# A nanobody against Shewanella glycerate kinase

The starting design was a 115-residue nanobody, modelled against the strands and adjoining loops of glycerate kinase from Shewanella, possibly a single domain of the enzyme. Every structure and every verdict on binding here came from computation rather than measurement.

Target: MQYRIYILDVSPWGCGFQGEVAAQCDNGAPVWFYYQGNDQQAKQRFPINQWVTVELFGRLAKANLQTDIIEHRQSLQFPKHNCHFEASGQIVEITQTPDDTVYLLRSSFTLPFDNELGTSPISRGHWVNVTGELWATNWQT

Starting binder: QVQLQESGGGLVQAGGSLRLSCAASGSPISLYAVTWYRQAPGKQREWVATMGPDGSTMYASSVEGRFTLSRDNAKNTVYLQMNSLKPEDTAVYYCNLLINEVFYWGQGTQVTVSS

Structure prediction before any mutation:
């Protein structure tokens, strides 16, 4: 799933092959995500003060059913001001791949995630709250 | 026409505080993202903080814990509370407003932090 985002800042971790990006969506909503790649690749892929298209994925994610049956929530937030996200929305697709199961969340924007830490059975149509780490997955041209 | 005006800058000693204002006309500020940038002489413009339309906030690591965004919708104004100011915070501070992928900029307000 591709997203149009505006790059605010890029912070390498110092190991030379990972870091994090602060950005905003086309509506201005904040987005934080991790990347893999060296500092030069990060500068080319995430040029500060430019709009770019990225693919984002929720990793080490855990989905739980929403308990409020009167009003369902749709949001994406970064309450710790880092790449750990909290999202709410509806599961609209579940896809099996050779390596894993991918869940597609419809929220304020659509987010694929792995439910790696999930303990509840989750099905298409369920309204969920999801926590996890947000990652850029397509870091090459 | 959308117009932004920054105010509240000035001279302050290190460790002091200032509150900057970004007042908008021509558009409700509560519907869009407002971003603060700063620019020191001879340096590139640096992102400081962003408030999204839902009121969520994001801060550059250099100001996290010292700067706080707030909004007064009745005055159509976003505020940047700057505490524990350092000489490195000396810059012209600009706000912008993002409407439909177009940025509208203010003229800037000078902040000077002396040792």

Numbering runs sequentially along each chain, not by an antibody scheme. Target residues are always labelled as such, and all others are the binder's.

In CDR3, Leu98, Glu101 and Phe103 gathered around target Trp51, and Glu101 formed a salt bridge with target Arg4. Framework Trp47 lay on target Leu8, Asp9 and Ala22, while Met58 of CDR2 covered target Ala22, Pro30, Val31 and Trp32. Tyr59 and Glu64 met target His81, and Ala33 of CDR1 rested on target Gly28. Each trial mutated the incumbent, meaning the best design so far.

## CDR1 and its neighbours

Trial 1 changed Thr35 to His and Phe103 to Asp. The threonine had grazed target Gln24, and the phenylalanine had packed against target Tyr6 and Trp51. The mutations were predicted to compromise affinity severely, and no reliable pose emerged. Putting a charge against an aromatic patch was a plausible cause, though the bulkier histidine may also have interfered.

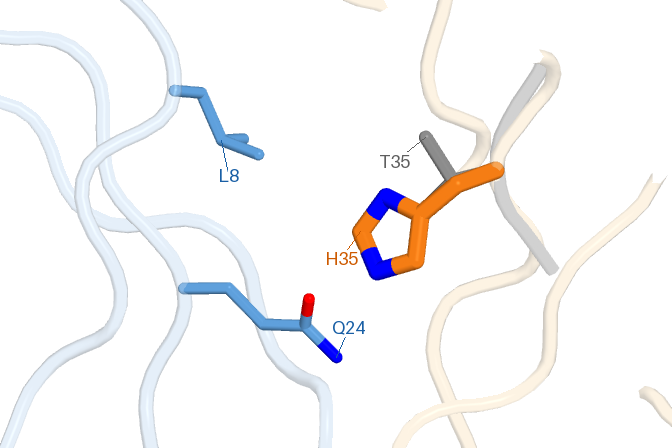
Thr35 to His near target Leu8 and Gln24, with the old side chain gray, the new one orange and target residues blue. Dashes in these pictures mark polar contacts in a single prediction; the text follows the consensus of the predictions, so the two can differ.

Trial 2 changed Thr35 to Glu alone, at the same light contact with target Gln24. The model said this weakened the interface, and again it found no trustworthy pose. Both replacements were larger than threonine, so the site may have had little spare room.

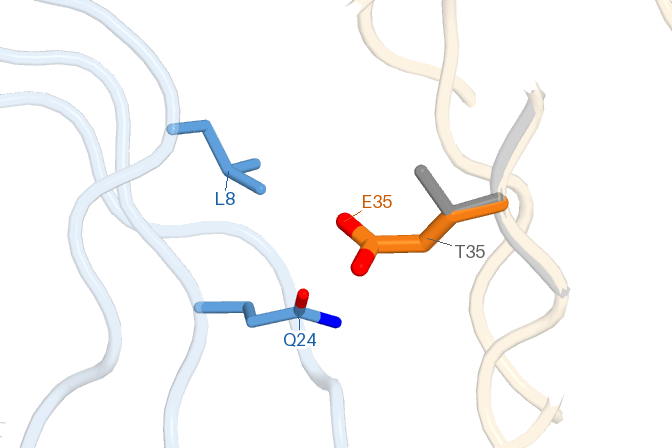
Thr35 to Glu, laid onto the earlier design's pose, with target Leu8 and Gln24.

Trial 3 changed Tyr32 to Asn and Tyr59 to Ile. The first had no steady partner, and the second lay against target His81. With both applied, predicted binding strengthened, and this variant became the incumbent. Asn32 stayed out of contact, Ile59 still met target His81, and Trp47 gained packing on target Trp32. A more compact residue at 59 may have let the surfaces settle together, but neither mutation was tested alone.

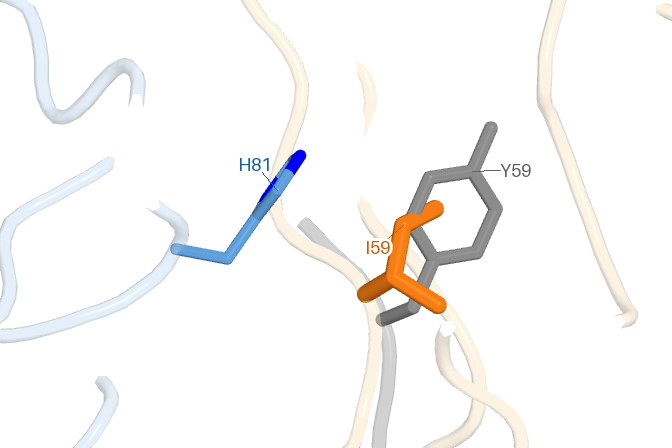
Tyr59 to Ile beside target His81.

Trial 4 changed Gly52 to Thr, where CDR2 had skimmed target Gly28 and Pro30. Computationally, the variant bound less well than the incumbent. Thr52 packed on target Pro30, and hydrogen bonds involving backbone appeared from Arg45 to target Asn49 and from Thr57 to target His81. However, Met58 lost target Val31, and Glu64 lost target His81. The added side chain probably nudged the binder into a poorer fit.

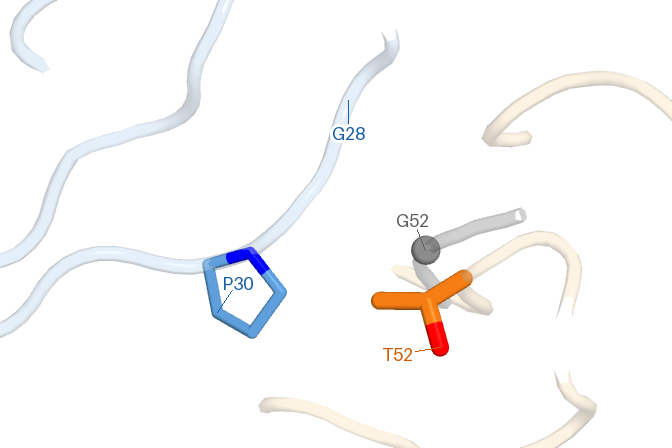
Gly52 to Thr near target Gly28 and Pro30.

Trial 5 changed Ala33 to Gly, removing the methyl group from a residue that had rested on target Gly28. Judged against the incumbent, this improved predicted binding and was carried forward. Gly33 made a backbone-to-backbone hydrogen bond with target Asn27, and Thr35 hydrogen-bonded to target Gln24. Pro53 reached target Ala29 and Leu98 reached target Asp26, although Met58 lost target Val31. The methyl had apparently held the target's loop at a distance.

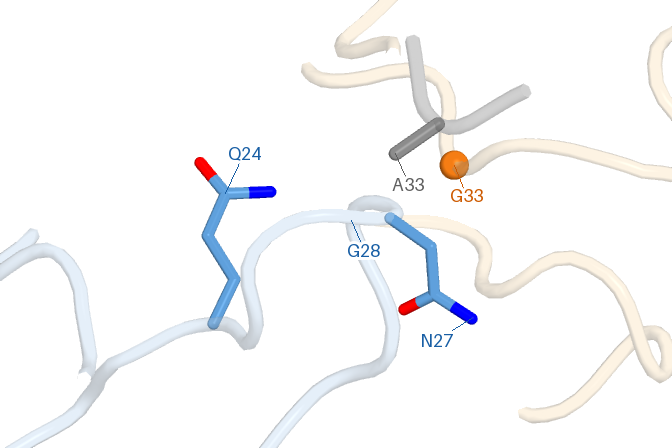
Ala33 to Gly with target Gln24, Asn27 and Gly28.

Trial 6 changed Leu31 to Ile, at a position that only brushed target Asn27. As far as predicted binding went, the mutation was neutral, and Leu31 stayed. Isoleucine made the same faint contact, so branching probably mattered little at this edge.

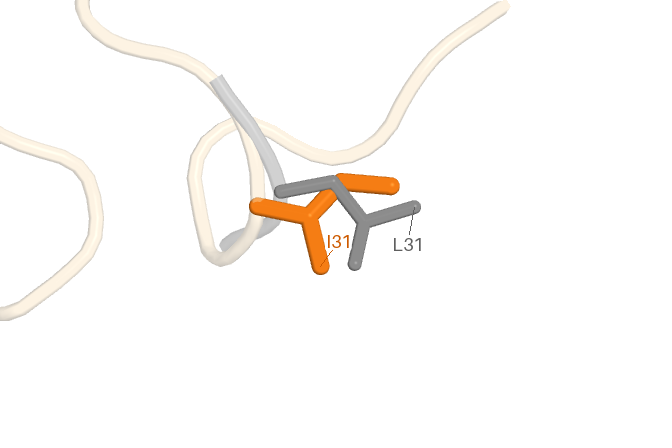
Leu31 to Ile, with no target residue close enough to be drawn.

## CDR3 and the flanking CDR2 contacts

Trial 7 changed Ser56 to Asn and Leu98 to Arg. The serine had touched target Gln77, while the leucine had nestled among target Gln24, Asp26, Asn27, Gly28 and Trp51. The mutations sharply compromised predicted affinity. Asn56 shifted to target Pro30 and hydrogen-bonded to the backbone of target Leu76. Arg98 hydrogen-bonded to target Gln24 and the backbone of target Cys25, but no longer packed on target Asn27 or Gly28, and Glu101 lost its contacts with target Asp26. The new bonds may not have repaid the cost of burying a long, charged side chain, though Asn56 could have shared the blame.

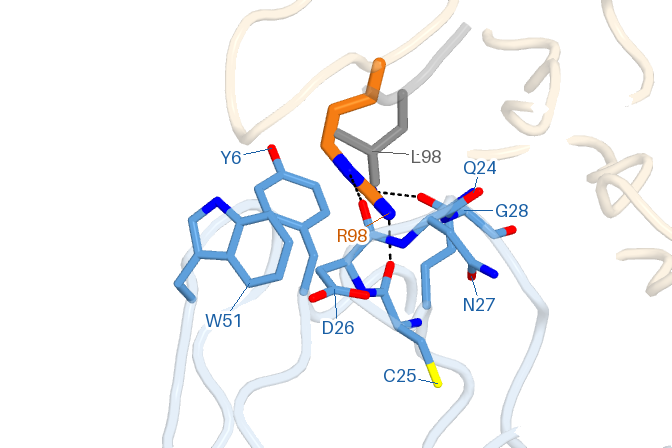
Leu98 to Arg among target Tyr6, Trp51 and the stretch from Gln24 to Gly28.

Trial 8 changed Leu98 to Phe and Phe103 to Tyr, enlarging the residue in that same niche and the one against target Tyr6 and Trp51. The model said the interface weakened greatly, leaving no credible pose. Leucine's niche may have been too tight for a ring, or the added hydroxyl may have lacked a partner.

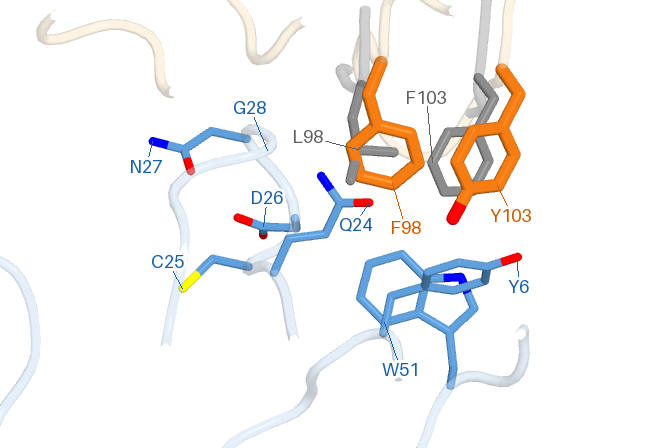
Leu98 to Phe and Phe103 to Tyr, with target Tyr6, Trp51 and Gln24 through Gly28.

Trial 9 changed Ile59 to Val and Glu101 to Pro. The isoleucine had packed on target His81. The glutamate had paired with target Arg4, leaned on target Trp51 and shared a backbone hydrogen bond with target Asp26, despite their like charges. With these applied, binding was expected to weaken. Val59 only grazed target Trp32 and His81, and Pro101 kept no steady contact. Leu98 lost target Asp26 and Gly28, and Asn100 lost its backbone bond to target Asp26. Proline, lacking both a charge and an amide hydrogen, probably unsettled CDR3, but the shorter valine may have contributed.

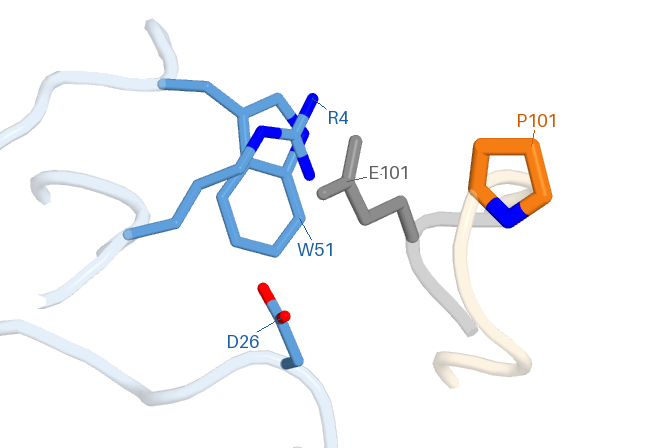
Glu101 to Pro near target Arg4, Asp26 and Trp51.

Trial 10 changed Gly52 to Leu, where the glycine had lightly touched target Gly28, Ala29 and Pro30. Computationally, this variant bound far less favorably than the incumbent, with no dependable pose. Leucine's steeper penalty, compared with threonine's, suggested a gap too narrow for either side chain.

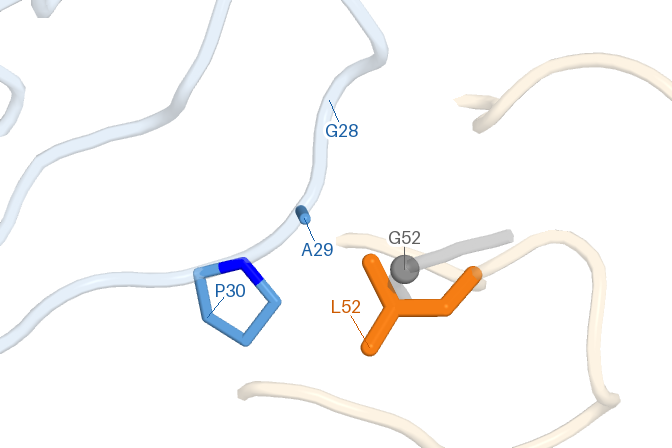
Gly52 to Leu beside target Gly28, Ala29 and Pro30.

Trial 11 changed Asn100 to Gly, at a residue whose backbone had hydrogen-bonded to that of target Asp26. Judged against the incumbent, it brought no real change in predicted binding and was not kept. The bond survived, as it needed no side chain, although Glu101 lost its contacts with target Asp26.

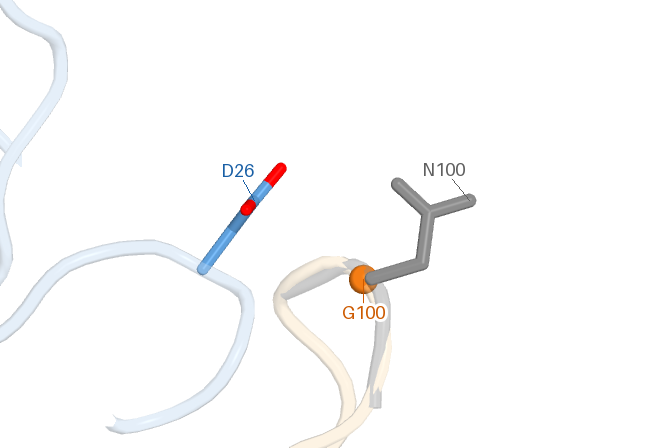
Asn100 to Gly beside target Asp26.

## The CDR2 strand and the CDR3 tip

Trial 12 changed Met58 to Ile and Asn100 to Ser. The methionine had covered target Ala22, Pro30 and Trp32, and the asparagine had made the backbone bond to target Asp26. For predicted binding, the pair was highly beneficial and became the incumbent. Ile58 kept target Pro30 and Trp32 and traded target Ala22 for target Phe78, while Ser100 preserved the backbone bond. A stiffer, branched side chain plausibly suited this ring-lined hydrophobic patch, although its effect was not separated from serine's.

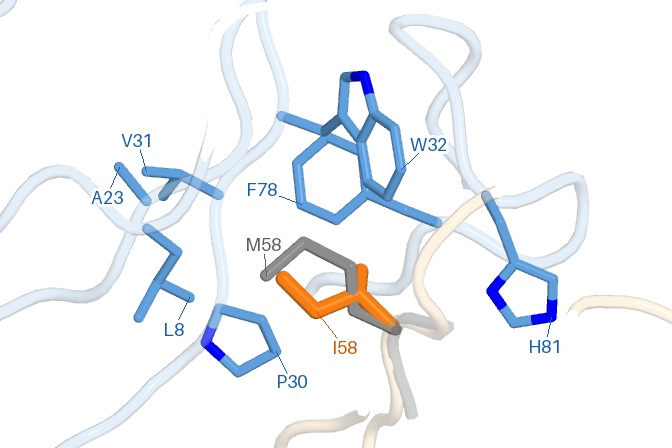
Met58 to Ile with target Leu8, Ala23, Pro30, Val31, Trp32, Phe78 and His81.

Trial 13 changed Pro53 to Ser and Ile59 back to Tyr. The proline had rested on target Ala29, and the isoleucine by now both packed on target His81 and made a backbone hydrogen bond to it. The mutations were predicted to compromise affinity. Ser53 had no steady partner, and Tyr59 kept the packing but lost the bond. Either loss could have outweighed a new hydrogen bond from Asp54 to the backbone of target Leu76.

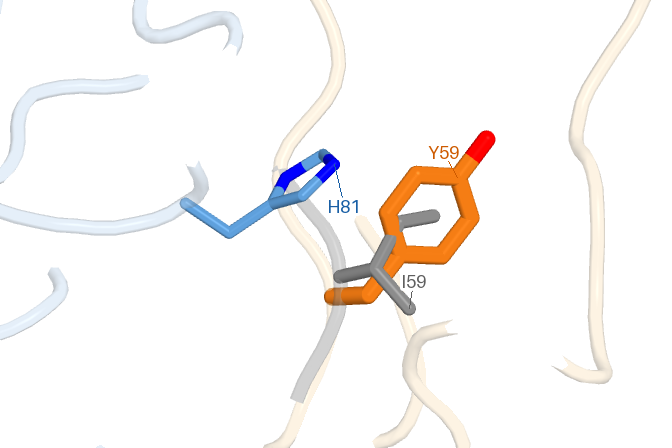
Ile59 to Tyr beside target His81.

Trial 14 changed Thr57 to Pro and Ile58 to Val. The threonine had skirted target Pro30, Phe78 and His81, and the isoleucine had packed on target Pro30, Trp32 and Phe78. The model said the interface stayed about as strong, so the incumbent remained. Pro57 was still peripheral and Val58 lost target Phe78. New contacts from Thr50 to target Pro30 and from Asp54 to target Gln77 may have compensated.

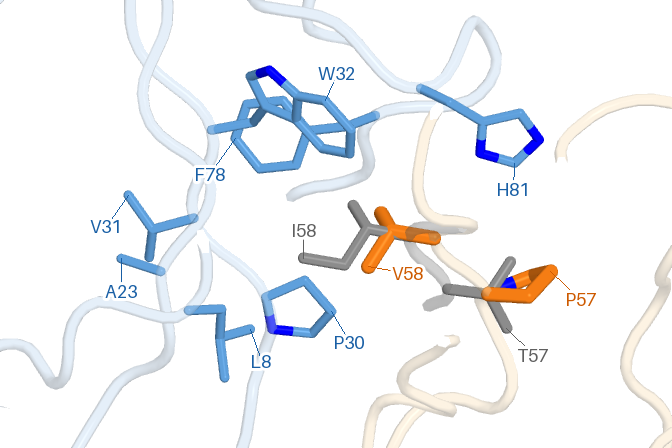
Thr57 to Pro and Ile58 to Val, with target Leu8, Ala23, Pro30, Val31, Trp32, Phe78 and His81.

Trial 15 changed Ile99 to Lys, at a position in slight contact with target Asp26. With this applied, binding was expected to persist essentially unchanged, and Ile99 stayed. The lysine formed no steady contact despite the nearby acid, perhaps because it pointed toward solvent.

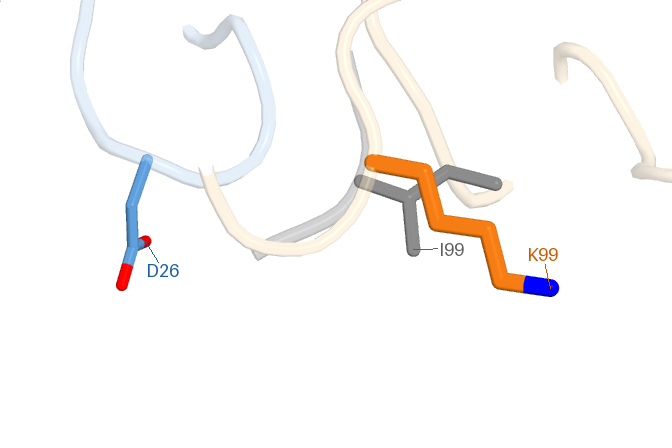
Ile99 to Lys near target Asp26.

Trial 16 changed Glu101 to Leu. The glutamate had packed on target Arg4 and Trp51 and formed the salt bridge with that arginine, while lying close to the negative charge of target Asp26. Computationally, the variant bound much worse than the incumbent and had no reliable pose. Together with the proline variant, this suggested that the salt bridge was worth more than any relief from repulsion.

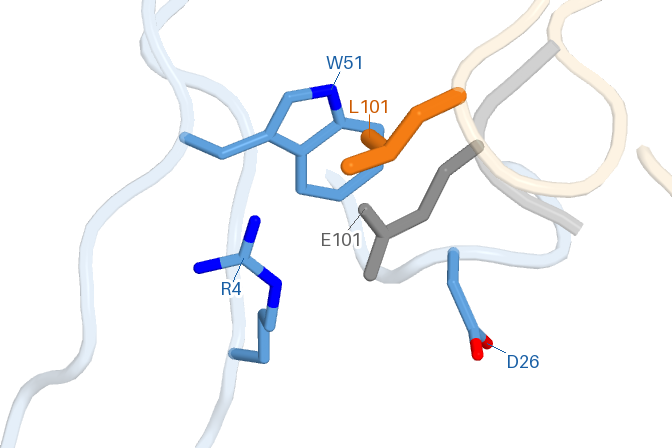
Glu101 to Leu, laid onto the earlier design's pose, with target Arg4, Asp26 and Trp51.

Trial 17 changed Ile59 to Leu and Ser100 to Arg, residues that had engaged target His81 and Asp26 respectively. Judged against the incumbent, the pair left predicted binding about the same and was not adopted. Leu59 kept both the packing and the backbone bond, and Arg100 kept its own backbone bond without adding a salt bridge. These contacts seemed to depend little on the exact side chain.

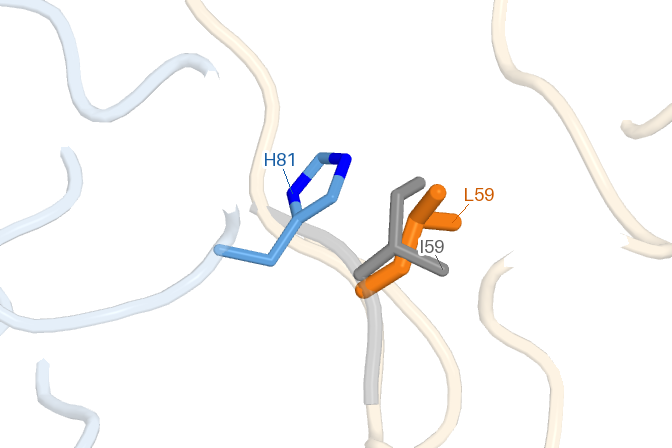
Ile59 to Leu beside target His81.

## The whole interface

The best design came from trial 12 and carried Tyr32 to Asn, Ala33 to Gly, Met58 to Ile, Tyr59 to Ile and Asn100 to Ser. It was predicted to bind far better than the starting design, with a confidently modelled interface.

Final binder: QVQLQESGGGLVQAGGSLRLSCAASGSPISLNGVTWYRQAPGKQREWVATMGPDGSTIIASSVEGRFTLSRDNAKNTVYLQMNSLKPEDTAVYYCNLLISEVFYWGQGTQVTVSS

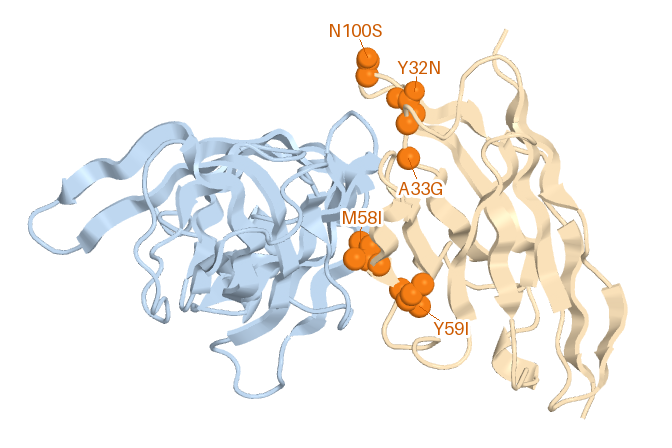
The final complex, with the target pale blue, the binder pale orange and side chains that differ from the start as orange spheres.

## What the target wants from a binder

The predictions favored close approach to the target's stretch from Gln24 to Pro30, with glycine at 33 and 52 and a small, hydrogen-bonding threonine at 35. Larger residues at these positions fared worse.

In CDR3, they favored keeping Glu101 opposite target Arg4, with Leu98 and Phe103 against target Trp51. Variants that removed the acid, or put charge or extra bulk at 98 or 103, all lost ground, although the latter mutations were only tried in pairs.

On the other side, they favored branched hydrophobic residues: isoleucine or perhaps valine at 58, against target Pro30 and Trp32, and isoleucine or leucine at 59, against target His81. Trp47, never mutated, packed alongside. Positions 31, 99 and 100 tolerated the changes tried, but positive charges at 99 and 100, near target Asp26, brought no predicted gain.